User: Which surface of human SET domain-containing protein 9 (SETD9) does this 84-residue minibinder cover?

Target sequence: MPGRLLRGLWQRWRRYKYRFVPWIALNLSHNPRTLRYVPEESKDKVISDEDVLGTLLKVFQALFLNDFNKQSEILSMLPESVKSKYQDLLAVEHQGVKLLENRHQQQSTFKPEEILYKTLGFSVAQATSSLISAGKGVFVTKGLVPKGAVVSMYPGTVYQKYEPIFFQSIGNPFIFRCLDGVLIDGNDKGISKVVYRSCNGRDRLGPLKMSDSTWLTSEIHNPLAVGQYVNNCSNDRAANVCYQEFDVPAVFPIELKQYLPNIAYSYDKQSPLRCVVLVALRDINQGEELFSNYYTIVS

Starting binder sequence: KVRITIEGSDPLKWRQILDRAFQIAESLGGEVYIEIRVEHSGDKHTWTVKITVEGLSEEDAQRFAEQIRKIAEQLGVKVEVTIE

Here is the predicted structure of the unmutated complex.
């Protein structure tokens, strides 16, 4: 009896250790040898951090301009250094001459996935996976994804390696473990959803959001923020994307932070916000499902 | 609106309260917000969990609060539940 119980607990523990760190109860701050150590200079980076940043800024800028009539109210509350970037568009809106016609044509005719296609040459969306028991997956819905392109982002609440995630980690298949022990909880249900939404409310500056919470809903404003539904590769389905870590730089435009699908668990400004992008390992054709090696960051 | 505050050092016991609170609040149509804080002082740490549920009728809020207090008593967990 005791041996059978211990074996069952060990098998459950082994199953979970690739999904989350043995965390609060294991005193992560005491002995590095009890942690899974992964060097920070991992060779899993396919593209530079500058290329990741450039892609995100390009997409987020396009999403922002597509919805500009809603953004002009937010811009009025921001410093002149930010408003000056949009001065011509703000002036046209205030004058009222054919502004509605131009704004309507520019902003109301395009869904977020169409903006993604116009910006990067492809679009992705979640749908029922081609794997029978996998539930949701992520597909290239339009265009061709070139090798090395940023295809998606892994959404969720970001926990430093010393921060408590014990409750959120129980039975949670959507925890991403970064190489340095940072965790991202990409679960859009239960306590994980409530925690993310609460952190988003904590960090809000009036009408200006410091992160995107729409990935928790049926109306996603950042179409890249579906990465938690990318399934693992298998013998029959080779990986076509990999995960790549990215720290958001301090100079990131404040008006574009509303599209970042990540938010720090603690109100600690000493660490940069960690994001994770999915990067294409090869050209990916329209209609293909994305597959990653979601478990391979283990020493 | 209903506020639940849990404070202590035994997080396993009050996780069951959190799961049950979310289920009950969602079934009643309430919006749930949570703040979890951990304070470290030397070798000890203190967990503070604040749950706010909005959008409940007065009757549903009282029913929710009673159910949460009952679960907390069964688990031996000290909770403060207030209705505003």
């Amino acid at each position: 009896m005791p041996g059978r119980l211990l074996r069952g607990l060990w098998q459950r523990w082994r199953r979970y250790k690739y999904r989350f760190v043995p965390w609060i109860a294991l005193n992560l701050s005491h002995n590095p040898r009890t942690l899974r150590y992964v060097p920070e200079e991992s060779k899993d980076k396919v593209i530079s951090d500058e290329d990741v940043l450039g892609t995100l800024l390009k997409v987020f800028q396009a999403l922002f301009l597509n919805d500009f009539n809603k953004q002009s109210e937010i811009l009025s509350m921001l410093p002149e250094s930010v408003k000056s970037k949009y001065q011509d568009l703000l002036a046209v809106e205030h004058q009222g001459v054919k502004l509605l016609e131009n704004r309507h044509q520019q902003q109301s005719t395009f869904k977020p996935e169409e903006i993604l296609y116009k910006t990067l040459g492809f679009s992705v969306a979640q749908a029922t996976s081609s794997l029978i028991s996998a539930g949701k997956g992520v597909f290239v819905t339009k265009g061709l994804v070139p090798k090395g392109a940023v295809v998606s982002m892994y959404p969720g609440t970001v926990y430093q390696k010393y921060e408590p995630i014990f409750f959120q980690s129980i039975g949670n298949p959507f925890i991403f473990r970064c190489l340095d022990g940072v965790l991202i909880d990409g679960n859009d249900k239960g306590i994980s959803k409530v925690v993310y939404r609460s952190c988003n409310g904590r960090d809000r500056l009036g009408p200006l959001k410091m992160s995107d919470s729409t990935w928790l809903t049926s109306e996603i404003h950042n179409p890249l923020a579906v990465g938690q539904y990318v399934n693992n590769c298998s013998n029959d389905r080779a990986a076509n994307v990999c995960y790549q870590e990215f720290d958001v730089p301090a100079v990131f435009p404040i008006e574009l932070k509303q599209y970042l699908p990540n938010i720090a668990y603690s109100y600690d400004k000493q660490s940069p916000l960690r994001c994770v992008v999915l990067v294409a390992l090869r050209d990916i054709n329209q209609g293909e499902e994305l597959f990653s090696n979601y478990y391979t960051i283990v020493s | 609106k209903v506020r639940i505050t849990i404070e202590g050092s035994d997080p396993l016991k009050w996780r069951q309260i959190l799961d049950r609170a979310f289920q009950i609040a969602e079934s009643l149509g309430g919006e749930v917000y949570i703040e979890i804080r951990v304070e470290h002082s030397g070798d000890k740490h203190t967990w503070t969990v604040k749950i706010t549920v909005e959008g409940l009728s007065e009757e549903d809020a009282q029913r929710f609060a009673e159910q949460i207090r009952k679960i907390a008593e069964q688990l031996g967990v000290k909770v403060e539940v207030t209705i505003e």

Expert: The site includes two helical parts of SETD9, one bearing Phe166, Phe167 and Gln168, the other Ile191, Val194, Val195, Arg197 and Ser198. Target loops add Tyr162, Pro164, Ile170, Gly190 and Tyr265. All structures and binding outcomes here are computed, and none is measured. Each variant is compared with the reference, the best design so far, which at first is the starting binder.

User: What does L18F do, in the binder's first helix?

Expert: The starting binder has no reliable placement on the target, so Leu18 has no contacts to cite. With phenylalanine, predicted binding is about the same, and the reference stays. The placement is still uncertain, so a larger, aromatic side chain here appears insufficient to settle it.

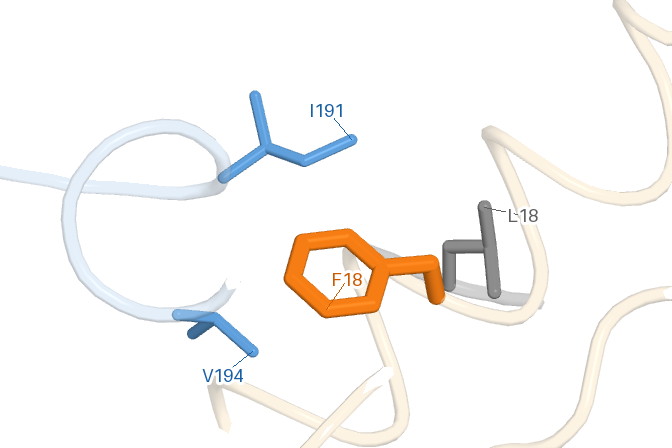
L18F, with the old binder laid onto the new pose, shows the old side chain in gray, the new one in orange, and target Ile191 and Val194 in blue. The close-ups each come from a single predicted structure, whose polar contacts are dashed; the text goes by what most predictions agree on, which may be fewer bonds.

User: What about R15V, in the same helix?

Expert: The partners of binder Arg15 are likewise unknown in this reference. The variant is a poorer predicted binder, so arginine stays. It too lacks a dependable pose, leaving no contacts to explain the result, though valine's short reach and low preference for helices could both matter.

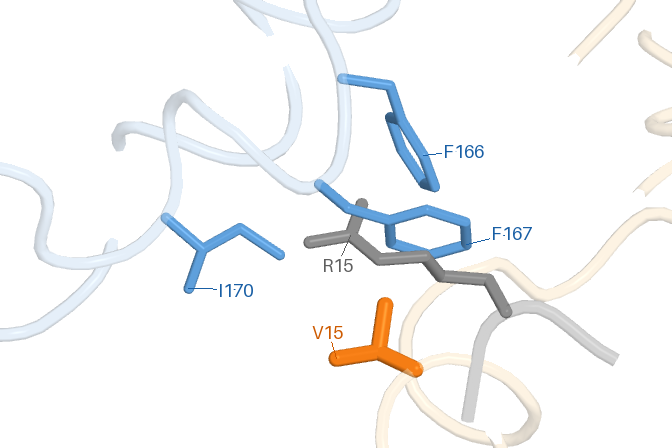
R15V is shown with target Phe166, Phe167 and Ile170.

User: And Y33Q, in the second strand?

Expert: Binder Tyr33 cannot be assigned contacts in the starting design either. Glutamine is expected to hurt and is not kept. The complex remains unresolved, so any reason is tentative, but tyrosine generally suits strands and offers more surface for packing.

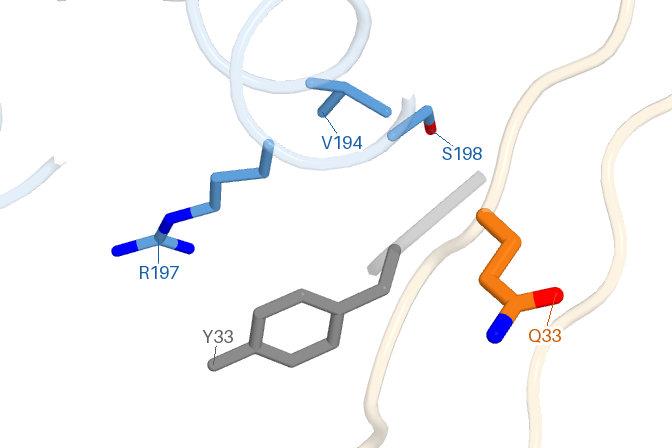
Y33Q appears beside target Val194, Arg197 and Ser198.

User: How does L18I fare, back in the first helix?

Expert: This again replaces Leu18, whose contacts are undefined. The variant is a far better predicted binder and becomes the reference. The binder now has a well-defined placement, with Ile18 resting against target Phe167. Isoleucine is the same size as leucine but branches closer to the backbone. Since phenylalanine makes little difference here, the gain probably comes from shape more than from hydrophobicity alone.

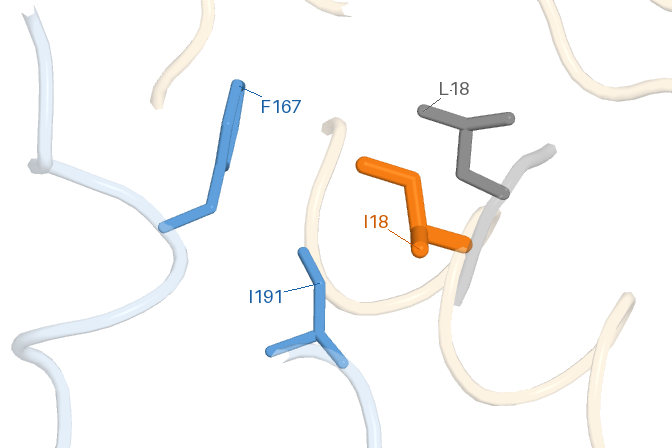
L18I is drawn with target Phe167 and Ile191.

User: What happens with L12Y?

Expert: Binder Leu12 sits in a loop and touches target Phe166. Tyrosine makes a poorer predicted binder, so leucine is retained. Tyr12 keeps the Phe166 contact and reaches target Leu26, but binder Arg15 stops packing against target Phe167. The larger ring may shift its neighbors away from a more useful contact.

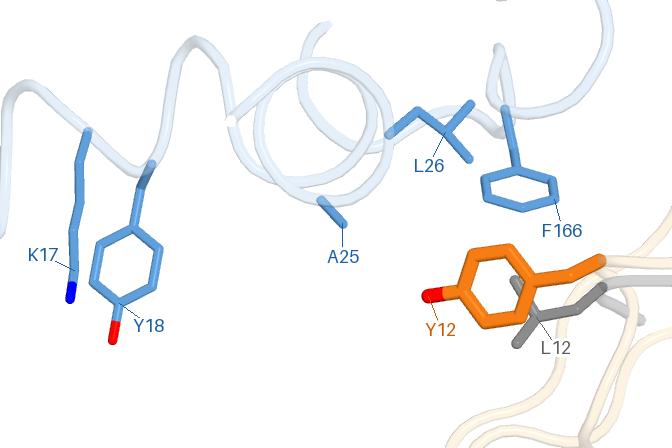
L12Y is shown among target Lys17, Tyr18, Ala25, Leu26 and Phe166.

User: What does H40F change?

Expert: His40, in the binder's second strand, has no consistent partner on the target. Predicted binding is essentially unchanged, and the reference stands. Phe40 meets target Phe20. Binder Glu31 and Asp43 gain salt bridges to target Arg197 and Arg19 respectively, and binder Gly42 gains a backbone hydrogen bond to target Tyr16. Meanwhile, binder Leu12 loses target Phe166. The gains may offset that loss, or simply contribute little.

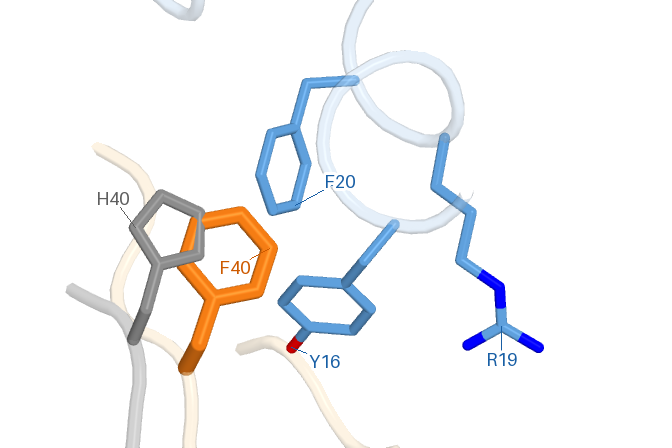
H40F appears with target Tyr16, Arg19 and Phe20.

User: And H40Y?

Expert: The starting point is the same His40, without a lasting target contact. This substitution is expected to help, and it joins L18I in the reference. Tyr40 has no steady partner either, although binder Arg15 gains a hydrogen bond to the backbone of target Ile170. The contrast with phenylalanine suggests that the hydroxyl matters, perhaps indirectly, but the contacts do not show how.

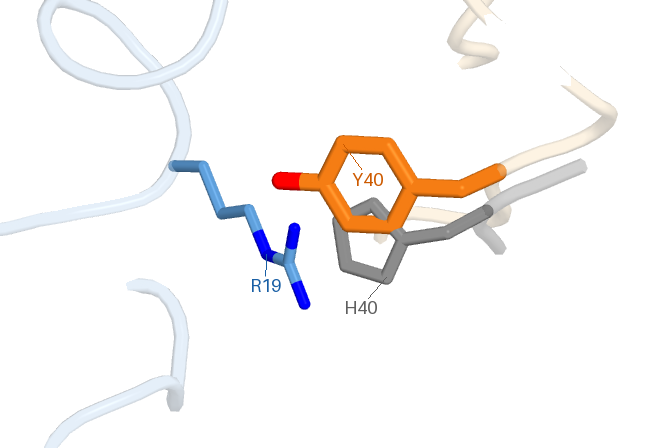
H40Y is drawn with target Arg19.

User: What about F22M, in the first helix?

Expert: Binder Phe22 lies against target Gly190, Ile191 and Val194. Methionine leaves predicted binding about level and is not carried forward. Met22 touches the same residues, so one hydrophobic side chain seems to stand in for another. Elsewhere, binder Leu12 gains target Leu26, and binder Asp43 packs against and hydrogen bonds to target Tyr18. Binder Trp47 loses Tyr18, and the bond from binder Arg15 to target Ile170 disappears.

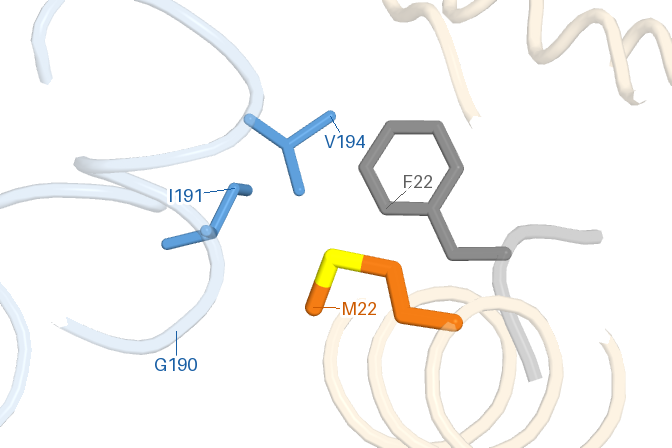
F22M is shown beside target Gly190, Ile191 and Val194.

User: How does I34L compare?

Expert: Ile34, in the binder's second strand, nestles against target Ile191, Val194 and Val195 and makes a backbone hydrogen bond to target Ser198. The leucine variant is a far poorer predicted binder, so Ile34 stays. With leucine, the binder can no longer be placed reliably. Isoleucine's branching near the backbone favors strands, and it may both fit this patch and hold the backbone in position for the hydrogen bond.

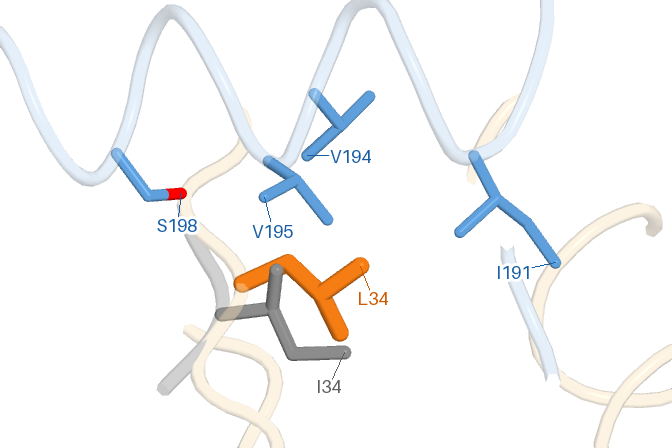
I34L appears with target Ile191, Val194, Val195 and Ser198.

User: What does F22I do?

Expert: It replaces the helix ring that covers target Gly190, Ile191 and Val194. The result is a better predicted binder, and the reference now carries L18I+F22I+H40Y. Ile22 touches Ile191 and Val194 but no longer Gly190. A compact, branched side chain probably fits these aliphatic residues more neatly than phenylalanine or flexible methionine does, even though it reaches less of the surface.

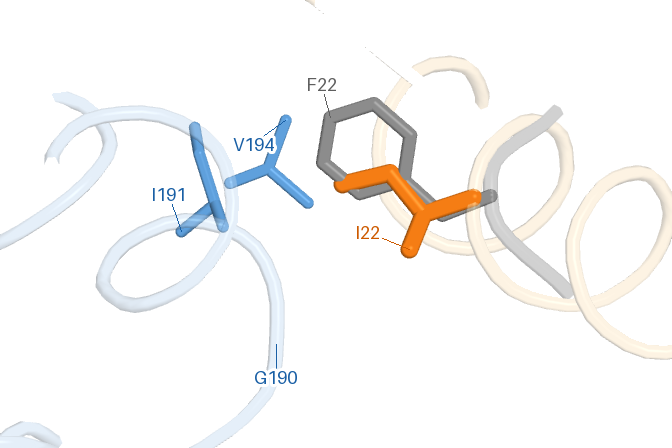
F22I is drawn with target Gly190, Ile191 and Val194.

User: And V38L, in the second strand?

Expert: Binder Val38 contacts target Pro164. Leucine is expected to make little difference, so valine remains. Leu38 keeps Pro164 and adds target Tyr18. Binder Leu12 also reaches target Ala25 and Leu26, and binder Tyr40 hydrogen bonds to the backbone of target Arg14. These additions all involve the target's N-terminal region, which seems to offer little reward.

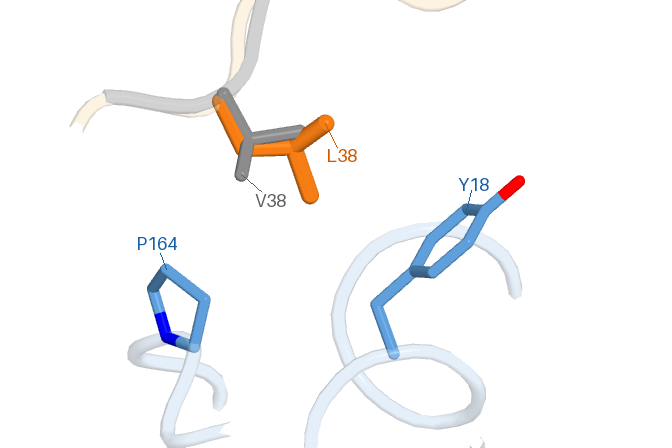
V38L is shown with target Tyr18 and Pro164, the old binder overlaid on the new pose.

User: What happens with I22R?

Expert: In the reference, binder Ile22 leans on target Ile191 and Val194. Arginine is expected to hurt greatly and is not adopted. No trustworthy pose remains. Phenylalanine, methionine and isoleucine all support a defined interface here, so the likely problem is forcing a charged group against a nonpolar patch.

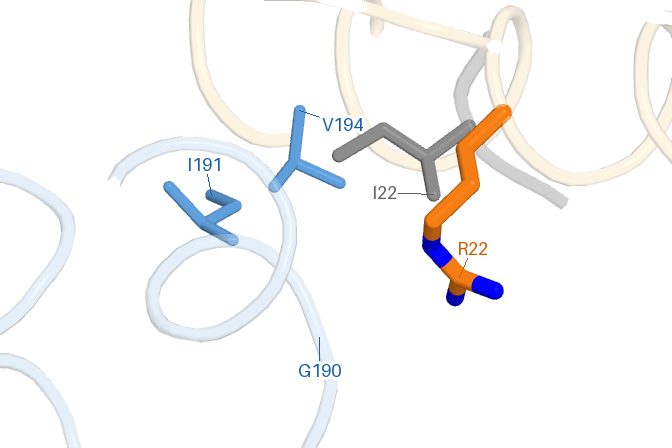
I22R appears beside target Gly190, Ile191 and Val194.

User: What about I34F?

Expert: Binder Ile34 still contacts target Ile191, Val194 and Val195, with its backbone bond to Ser198. Phenylalanine gives a far poorer predicted binder, leaving the reference as it is. The placement becomes uncertain, as it does with leucine. The ring may be too bulky to let the strand lie close to the target helix.

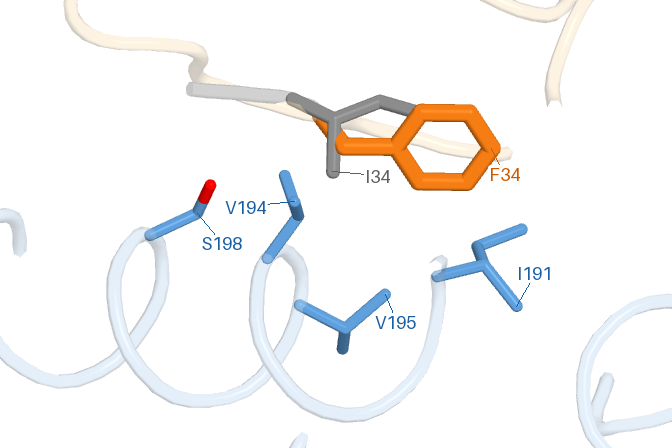
I34F is drawn with target Ile191, Val194, Val195 and Ser198.

User: And I34T?

Expert: This replaces the same isoleucine, packed against target Ile191, Val194 and Val195 and bonded to Ser198. Threonine is expected to hurt greatly, and Ile34 is kept. Thr34 holds Val194, Val195 and the backbone bond but loses Ile191, while binder Glu26 loses its salt bridge to target Arg197. Binder Pro11 and Leu12 gain target Tyr18, and Leu12 also meets target Leu26. Threonine branches like isoleucine but is smaller and polar, which suggests that this position needs nonpolar bulk as well as branching.

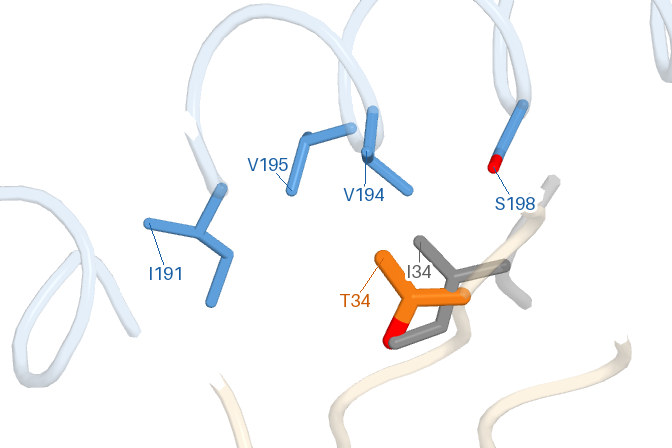
I34T is shown among target Ile191, Val194, Val195 and Ser198.

User: Which design comes out best overall?

Expert: The one carrying L18I+F22I+H40Y. It is a far better predicted binder than the start, with a confidently modelled interface.

Its sequence is: KVRITIEGSDPLKWRQIIDRAIQIAESLGGEVYIEIRVEYSGDKHTWTVKITVEGLSEEDAQRFAEQIRKIAEQLGVKVEVTIE

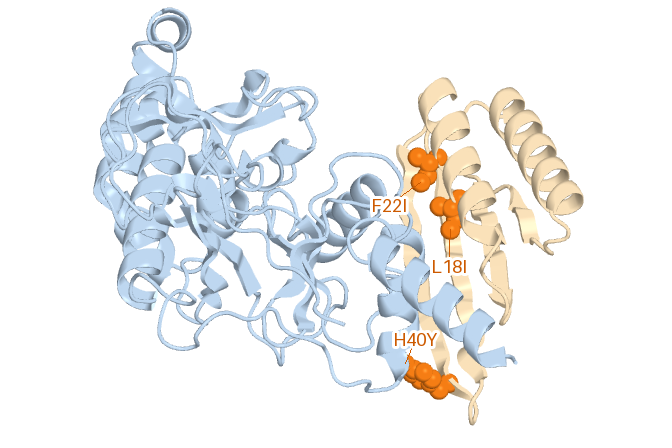
The whole final complex shows the target in pale blue and the binder in pale orange, with the side chains of L18I+F22I+H40Y as orange spheres.

User: What does this target want from a binder?

Expert: The predictions favor closely fitted hydrophobic side chains over two patches. Around target Pro164, Phe166 and Phe167, the binder supplies Pro11, Leu12, Trp14, Ile36, Val38, Trp47 and Val49, most of them untested by substitution. Binder Ile22 and Ile34 cover the patch formed by target Ile191, Val194 and Val195, and binder Ile18 links the two by touching Phe167 and Ile191. Among the residues tried, isoleucine is favored at binder positions 18, 22 and 34, and every replacement at 34 carries a large predicted cost.

Polar contacts frame this core. Binder Arg15 hydrogen bonds to the backbone of target Phe167 and Ile170, binder Glu26 pairs with target Arg197, and binder Ile34 and Ile36 make backbone hydrogen bonds to target Ser198 and Tyr265 respectively. The predictions also favor tyrosine at binder position 33, against Ser198, and at 40, where the reason is unclear.

They argue against arginine at binder position 22, tyrosine at 12, valine at 15 and glutamine at 33. Variants that add contacts with the target's N-terminal region show no predicted gain, so fit at the central patches appears to matter more than extra reach.